# Interface edits in a nanobody designed against a Mycobacteroides NlpC/P60 protein

The target is an NlpC/P60 domain-containing protein from Mycobacteroides.

Target sequence: MAAVGSVGGGGGGGGPLSGDLQSRLDQFVSQTAGKVEYAWGGGHDPNRPGMSQGVHDYGVADSFGDYKKQGVDCSGFTRWAYSAVTGNDVLGASTSQSQYSSGSSVSAPRSMDLAFPPSAFSGNGGPHHVQLYVGNGMIAEAPESGQTVRVRPVTPGTVFRRFLSEAA

Starting nanobody, numbered sequentially: EVQLVESGGGVVQPGGSLRLSCVASRIDLSEFTMAWYRQTPGNQRDWLATIRTSGSTRYADSVKGRFTVSRDNAKNTVYLQMNSLRPEDTALYYCRDYRGYYWGQGTLVTVSS

Co-folded model of the target and the binder:
Amino acid sequence: MAAVGSVGGGGGGGGPLSGDLQSRLDQFVSQTAGKVEYAWGGGHDPNRPGMSQGVHDYGVADSFGDYKKQGVDCSGFTRWAYSAVTGNDVLGASTSQSQYSSGSSVSAPRSMDLAFPPSAFSGNGGPHHVQLYVGNGMIAEAPESGQTVRVRPVTPGTVFRRFLSEAA
Amino acid sequence: EVQLVESGGGVVQPGGSLRLSCVASRIDLSEFTMAWYRQTPGNQRDWLATIRTSGSTRYADSVKGRFTVSRDNAKNTVYLQMNSLRPEDTALYYCRDYRGYYWGQGTLVTVSS
Repeated sequence: MAAVGSVGGGGGGGGPLSGDLQSRLDQFVSQTAGKVEYAWGGGHDPNRPGMSQGVHDYGVADSFGDYKKQGVDCSGFTRWAYSAVTGNDVLGASTSQSQYSSGSSVSAPRSMDLAFPPSAFSGNGGPHHVQLYVGNGMIAEAPESGQTVRVRPVTPGTVFRRFLSEAA
Repeated sequence: EVQLVESGGGVVQPGGSLRLSCVASRIDLSEFTMAWYRQTPGNQRDWLATIRTSGSTRYADSVKGRFTVSRDNAKNTVYLQMNSLRPEDTALYYCRDYRGYYWGQGTLVTVSS
């Protein structure tokens, strides 16, 4: 995935998110929270962001019927948000690990930053979960099988990655 | 780093029982959907049981009615109670957050015929 420093092509730092982009983000969250299901493997169509049919995991996700659903997993949701808010498929069909490695580290979050809570790093690897910072200390996420997109407070110890400058 | 440790395996006769434990450092296990898996040599790992943050549980058909997953928040521990054990339950047993991709060392259960 592209680790570029500007809006429309990848990561980068800068000042606050524009009011117009914030309004689009608020609308996207309103349209998805409580309405869009988590689906294992959903949101990774190579050609378009957004909901797609889930895939088999032959375990937990199958027991929730994810392979029968239209939905998004954690990184499919963040990809979809970027496409819906900016008009560009900035993140592409990428994993939470790729999203973590590609963005610019920031110490203070801003809307649209990707958020990686400490729990996403359970085990010996990179993050297996990603959230979207939406302002006011809150994240939006596709959390897990059997749930819908939801909004929650940022967990202490969360790290952030930035893909947009305010030039957008 | 977060570390998951499985324990409680051992040798048991058919029809016997064992309770496996899964303990984590640095995270509160009650905040995650945790799952148990098992693996025999040369085969991929099979999902057995899930416990969600709500406490709700799900089981693979091969173990339903014999195995019970549970949680003790005070000990930061997830358990797998295994009853009516059979020789085909002999395997290395693992736990983790089902969304992760790293496995611990597991705990060996041997059901001797």

All structures, and all gains and losses in binding, are computational estimates rather than measurements.

## Step 1: R52M

The starting design is the first template, meaning the best design so far. Its R52, in CDR2, lies against target F64, forms a salt bridge with E144 and hydrogen-bonds to the S145 backbone. Upon R52M, the complex is predicted to form far less readily. No reliable binding mode emerges, so the cause is uncertain, although the lost polar contacts may matter in this setting. R52 stays.

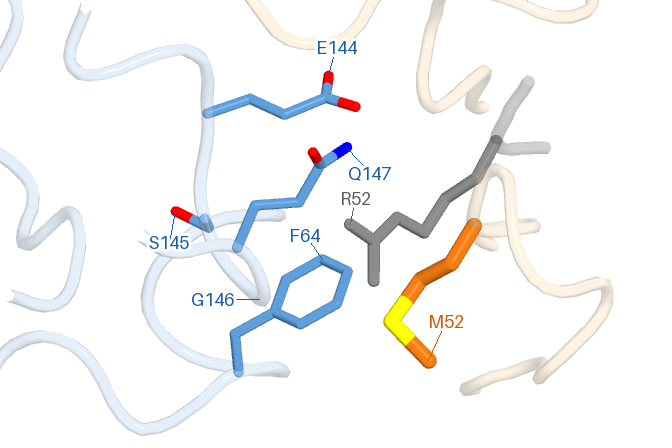
R52M near target F64, E144 and S145, with the old side chain gray, the new one orange and target residues blue. Each close-up shows one of several predicted models, with close polar atoms joined by dashes; the discussion ignores those that don't recur across predictions.

## Step 2: R52M + R58K

R52M is paired with an edit at CDR2 residue R58, which contacts target S63 and F64 and hydrogen-bonds to the S63 backbone. After R52M + R58K, the predicted affinity is much lower. The binder again has no dependable placement. Because R52M does this alone, little is learned about K58, and both edits are dropped.

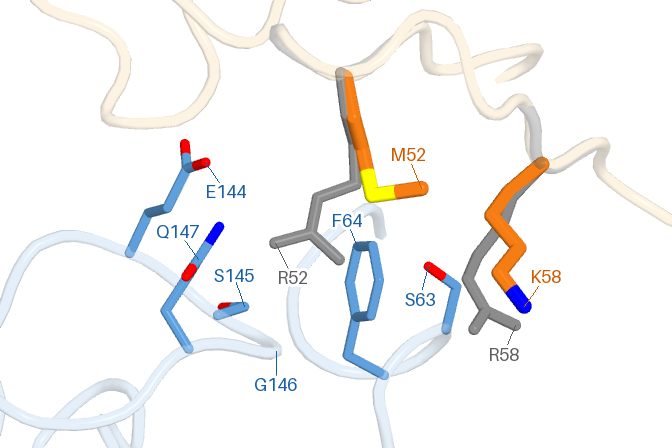
R52M + R58K overlaid on the template's pose, near target S63, F64 and E144.

## Step 3: Y98I + Y102T

In CDR3, Y98 rests on target W40, V60 and E144 and hydrogen-bonds to S145, while Y102 covers the G123–G125 loop. With Y98I + Y102T, modelled binding comes out far weaker than for the template. The complex is too uncertain to assign contacts. Losing both broad aromatic surfaces is a plausible cause, and the tyrosines stay.

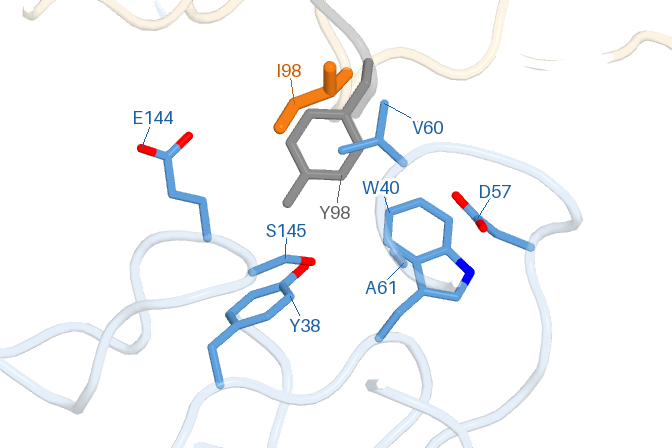
Y98I near target W40, V60, E144 and S145.

## Step 4: Y98F + Y102T

Y98F keeps the ring that meets target W40 and V60 but removes its hydroxyl, and Y102T again shortens the residue over G123–G125. Computed binding strength for this variant seems far lower than for the template. No credible pose results, so a ring at 98 is evidently insufficient alongside T102. Neither edit is kept.

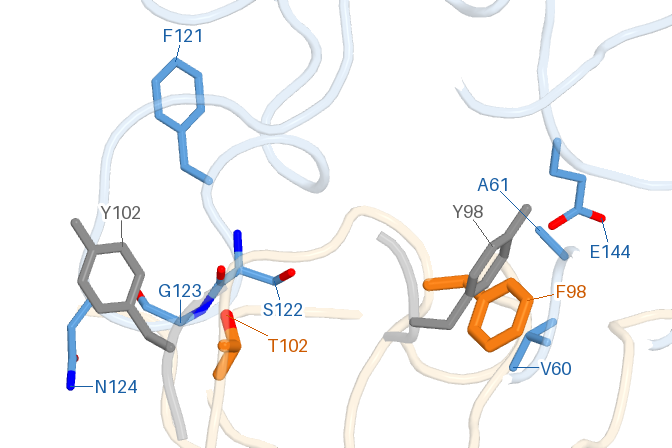
Y98F + Y102T overlaid on the template's pose, near target V60, G123, N124 and E144.

## Step 5: R52T

R52T puts a short, branched side chain where arginine reaches target F64, E144 and S145. The resulting nanobody is predicted to be a much looser binder than the template. Threonine may simply fail to make up for the arginine's contacts, but there is no trustworthy structure to check. The template is unchanged.

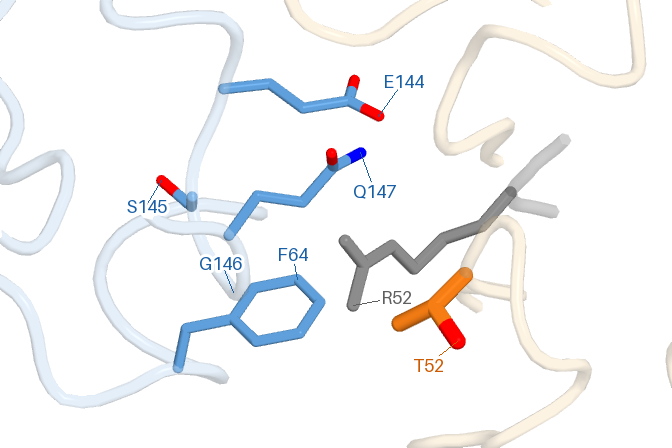
R52T near target F64, E144 and S145.

## Step 6: R52P

R52P replaces the same arginine, the partner of target E144, with a residue that constrains the backbone. Upon this edit, the modelled complex forms more readily. P52 only grazes target F64, but binder T53 gains a hydrogen bond to E144. Proline may shape CDR2 so that its neighbour takes over, making the salt bridge dispensable. R52P enters the template.

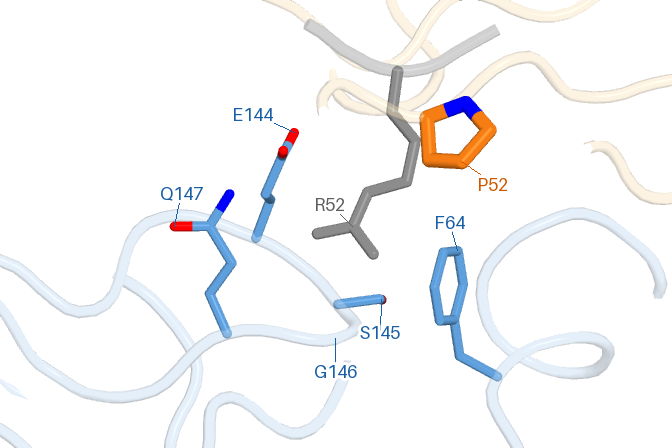
R52P near target F64 and E144.

## Step 7: R58S + Y98F

These edits shorten R58, which lies along target S63 and F64, and remove the hydroxyl from Y98, which hydrogen-bonds to target S145. After R58S + Y98F, the expected affinity is lower. S58 hardly reaches S63, and F98 sits among target Y38, W40, V60, E144 and S145 without hydrogen bonding. Binder T53 also releases E144. New contacts elsewhere apparently do not repay these losses, and both edits are discarded.

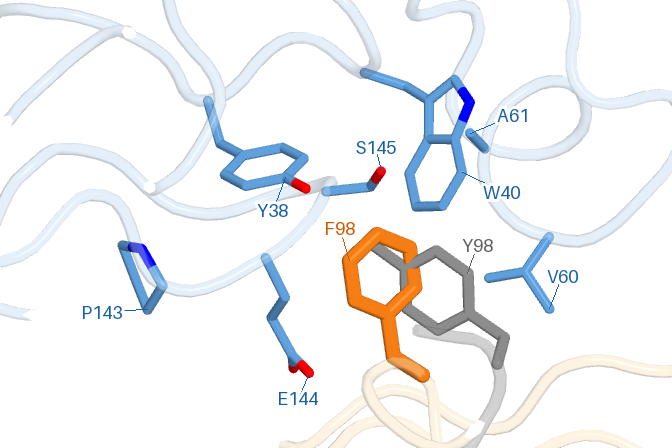
Y98F near target Y38, W40, V60 and S145.

## Step 8: R58K + R99Y

R58 contacts target S63 and F64. R99, in CDR3, lies against target W40 and H128 and hydrogen-bonds to H129 and the P143 backbone. With R58K + R99Y, predicted binding comes out far weaker than for the template. No convincing arrangement is found. Tyrosine probably cannot reproduce the arginine's hydrogen bonds, though K58 may also contribute. Both arginines stay.

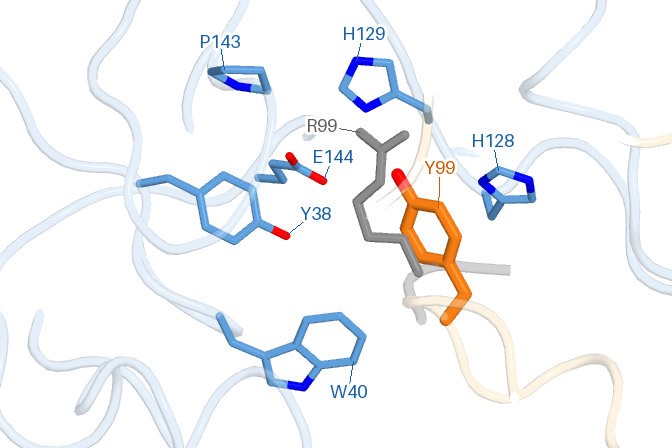
R99Y near target W40, H128, H129 and P143.

## Step 9: T33S + T50V

T33, in CDR1, hydrogen-bonds to target E144, and T50, in CDR2, touches target V60. Modelled binding strength for the T33S + T50V variant seems higher than for the template. S33 and V50 keep those contacts, binder T53 engages E144 more closely, and binder S54 gains a hydrogen bond to target Q147. Serine may leave CDR2 room to settle, while valine better matches the nonpolar V60. Their effects cannot be separated, and both are carried forward.

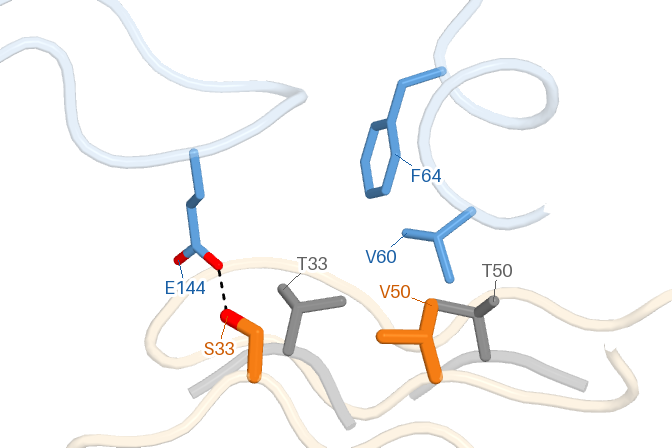
T33S + T50V near target V60, F64 and E144.

## Step 10: S56W + G100R

S56 in CDR2 and G100 in CDR3 only brush target F64 and H128, respectively. Evaluated together, S56W + G100R give a nanobody predicted to bind more loosely than the template. R100 leans on H128, but W56 finds no lasting partner, and binder F32 and T53 lose contacts with target S122 and E144, respectively. The added bulk may disturb the existing fit, and neither edit is retained.

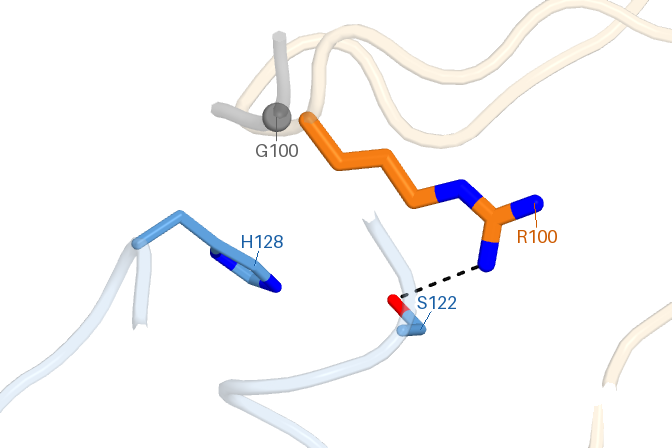
G100R near target S122 and H128.

## Step 11: D97L

D97, at the start of CDR3, sits against target H128. Upon D97L, the complex is expected to form far less readily. The model yields no well-defined pose. The small acidic side chain may suit the histidine or support the shape of CDR3 in a way leucine cannot. D97 stays.

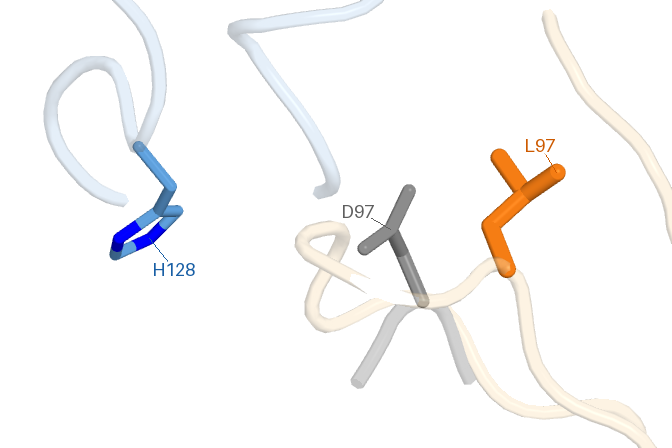
D97L beside target H128.

## Step 12: D97R

D97R reverses the charge beside target H128 and lengthens the side chain. After this edit, the computed affinity is much lower. R97 hydrogen-bonds to target H128 and the S119 backbone, yet binder T53 loses its hydrogen bonds to E144 and binder F32 leaves S122. Together with step 11, this suggests that aspartate helps seat the surrounding loops. The template stands.

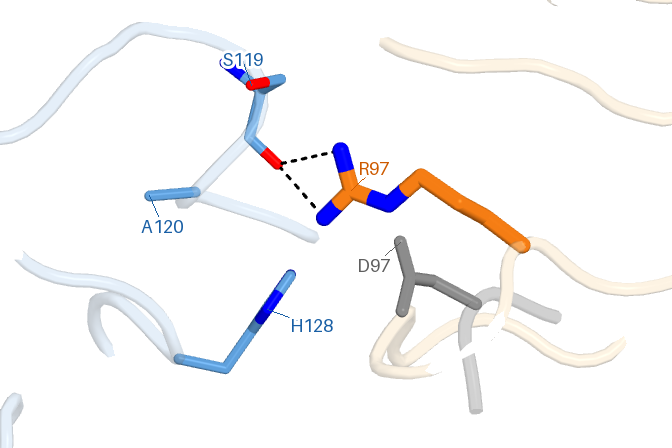
D97R near target S119 and H128.

## Step 13: P52M

P52 makes only glancing contact with target F64 and E144. With P52M, predicted binding comes out stronger than for the template. M52 nestles against target V60, F64, E144 and S145, although binder S54 loses its bond to Q147. The flexible, nonpolar chain probably fills space that proline leaves open. This variant differs from that of step 1 only by T33S + T50V, so methionine's value appears to depend on one or both of those edits. M52 is adopted.

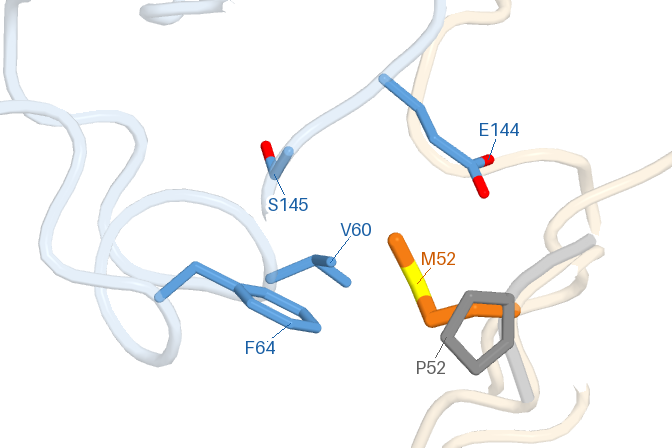
P52M near target V60, F64, E144 and S145.

## Step 14: S33R

S33R puts a long, positive side chain where serine hydrogen-bonds to target E144. Predicted binding strength for this variant seems lower than for the template. R33 forms no salt bridge and merely skims target H128, P143 and E144. The binder shifts, gaining some CDR2 contacts but parting its V2, W47 and M52 from target S122, S63 and S145, respectively. Arginine is probably too large here, and S33 stays.

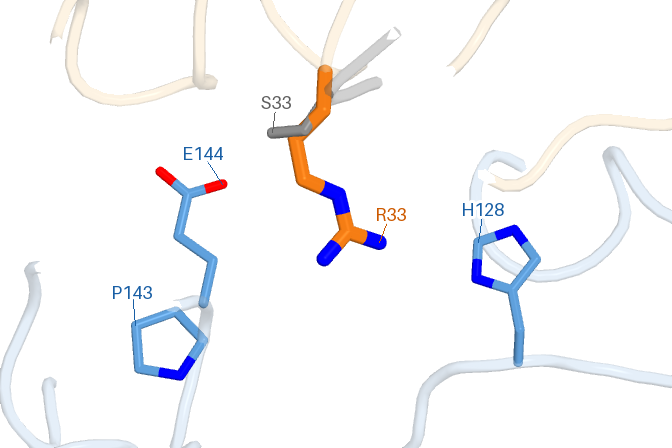
S33R near target H128, P143 and E144.

## Step 15: S54Y + Y101F

S54, in CDR2, scarcely contacts target E144, while Y101, in CDR3, rests on target Q97 and H128 and hydrogen-bonds to Q97. The S54Y + Y101F variant is predicted to be a tighter binder than the template. Y54 spreads over target E144, G146 and Q147 and hydrogen-bonds to the S145 backbone. F101 keeps its packing but loses the hydrogen bond. Wider coverage of the E144–Q147 loop is a likely benefit, though neither edit is tested alone. Both join the template.

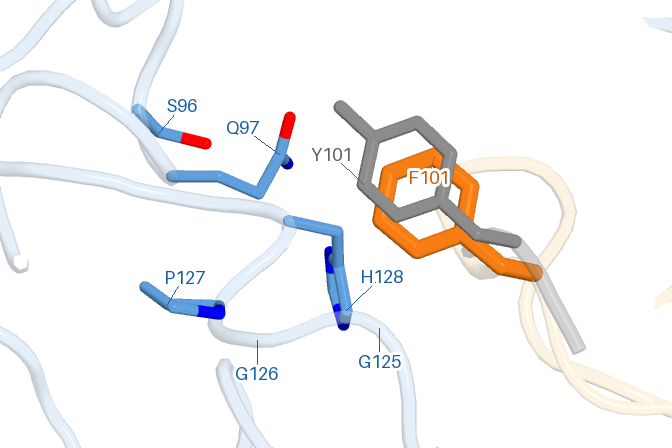
Y101F near target Q97 and H128.

## Step 16: F32R + M52Q

F32, in CDR1, lies on target S119 and S122, and M52 contacts target V60, F64, E144 and S145. Upon F32R + M52Q, the modelled complex forms far less readily. R32 hydrogen-bonds to the target backbone at P118, S119 and F121, and Q52 to E144 and the S145 backbone. However, S122 and V60 lose these partners, and binder T53 and Y54 disengage from E144. The new polar contacts seem a poor exchange for the lost packing, and both edits are dropped.

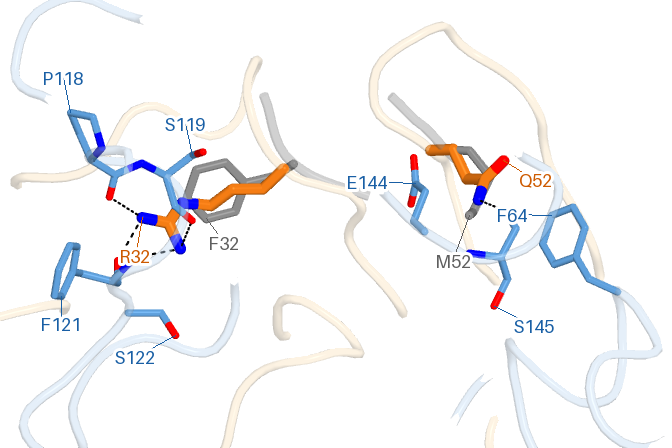
F32R + M52Q near target F64, S119, F121, E144 and S145.

## Step 17: T53Y + Y54K

In CDR2, T53 hydrogen-bonds to target E144, and Y54 covers the E144–Q147 loop. After T53Y + Y54K, the predicted affinity is lower. Y53 hydrogen-bonds to target Q147 and R150 instead of E144. K54 also bonds to Q147 but brings its positive charge near R150, and binder M52 loses target V60 and S145. Repulsion and poorer packing may both contribute. The template is retained.

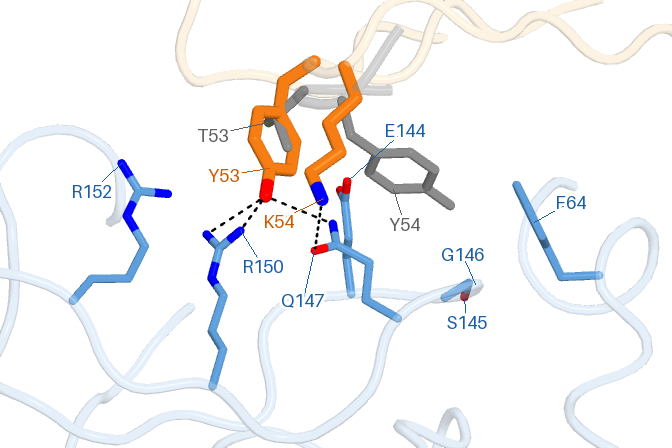
T53Y + Y54K near target E144, Q147 and R150.

## Final design and target preferences

The best design comes from step 15 and carries T33S + T50V + R52M + S54Y + Y101F. It has a confidently modelled interface and is predicted to bind far better than the starting nanobody.

Final sequence: EVQLVESGGGVVQPGGSLRLSCVASRIDLSEFSMAWYRQTPGNQRDWLAVIMTYGSTRYADSVKGRFTVSRDNAKNTVYLQMNSLRPEDTALYYCRDYRGFYWGQGTLVTVSS

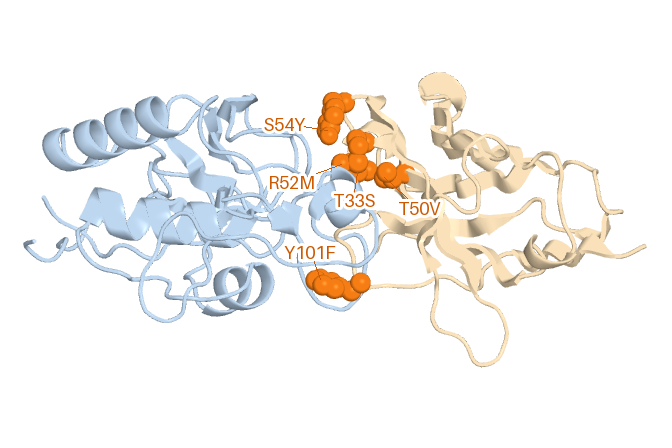
The final complex, with the target pale blue, the binder pale orange and side chains that differ from the start as orange spheres.

The predictions favor nonpolar cover for the target's V60–F64 helix, supplied by framework W47, V50 and M52, with R58 lying along S63 and F64. Methionine at 52 is favored only in designs carrying S33 and V50. Target E144 is best served by small hydroxyl-bearing residues at binder positions 33 and 53, with Y54 covering the adjacent loop.

In CDR3, the predictions favor keeping D97 beside target H128, Y98 against W40 and S145, and R99 against W40 and the P143 backbone. Aromatic rings at binder positions 32, 101 and 102 cover target S119 and S122, Q97 and H128, and G123 and N124, respectively. Several of these preferences rest on paired edits and remain tentative.

The predictions disfavor arginine at 33, leucine or arginine at 97 and, less certainly, added bulk at 56 and 100 or a positive charge near target R150. They also argue against gaining hydrogen bonds at the expense of the fit around target E144.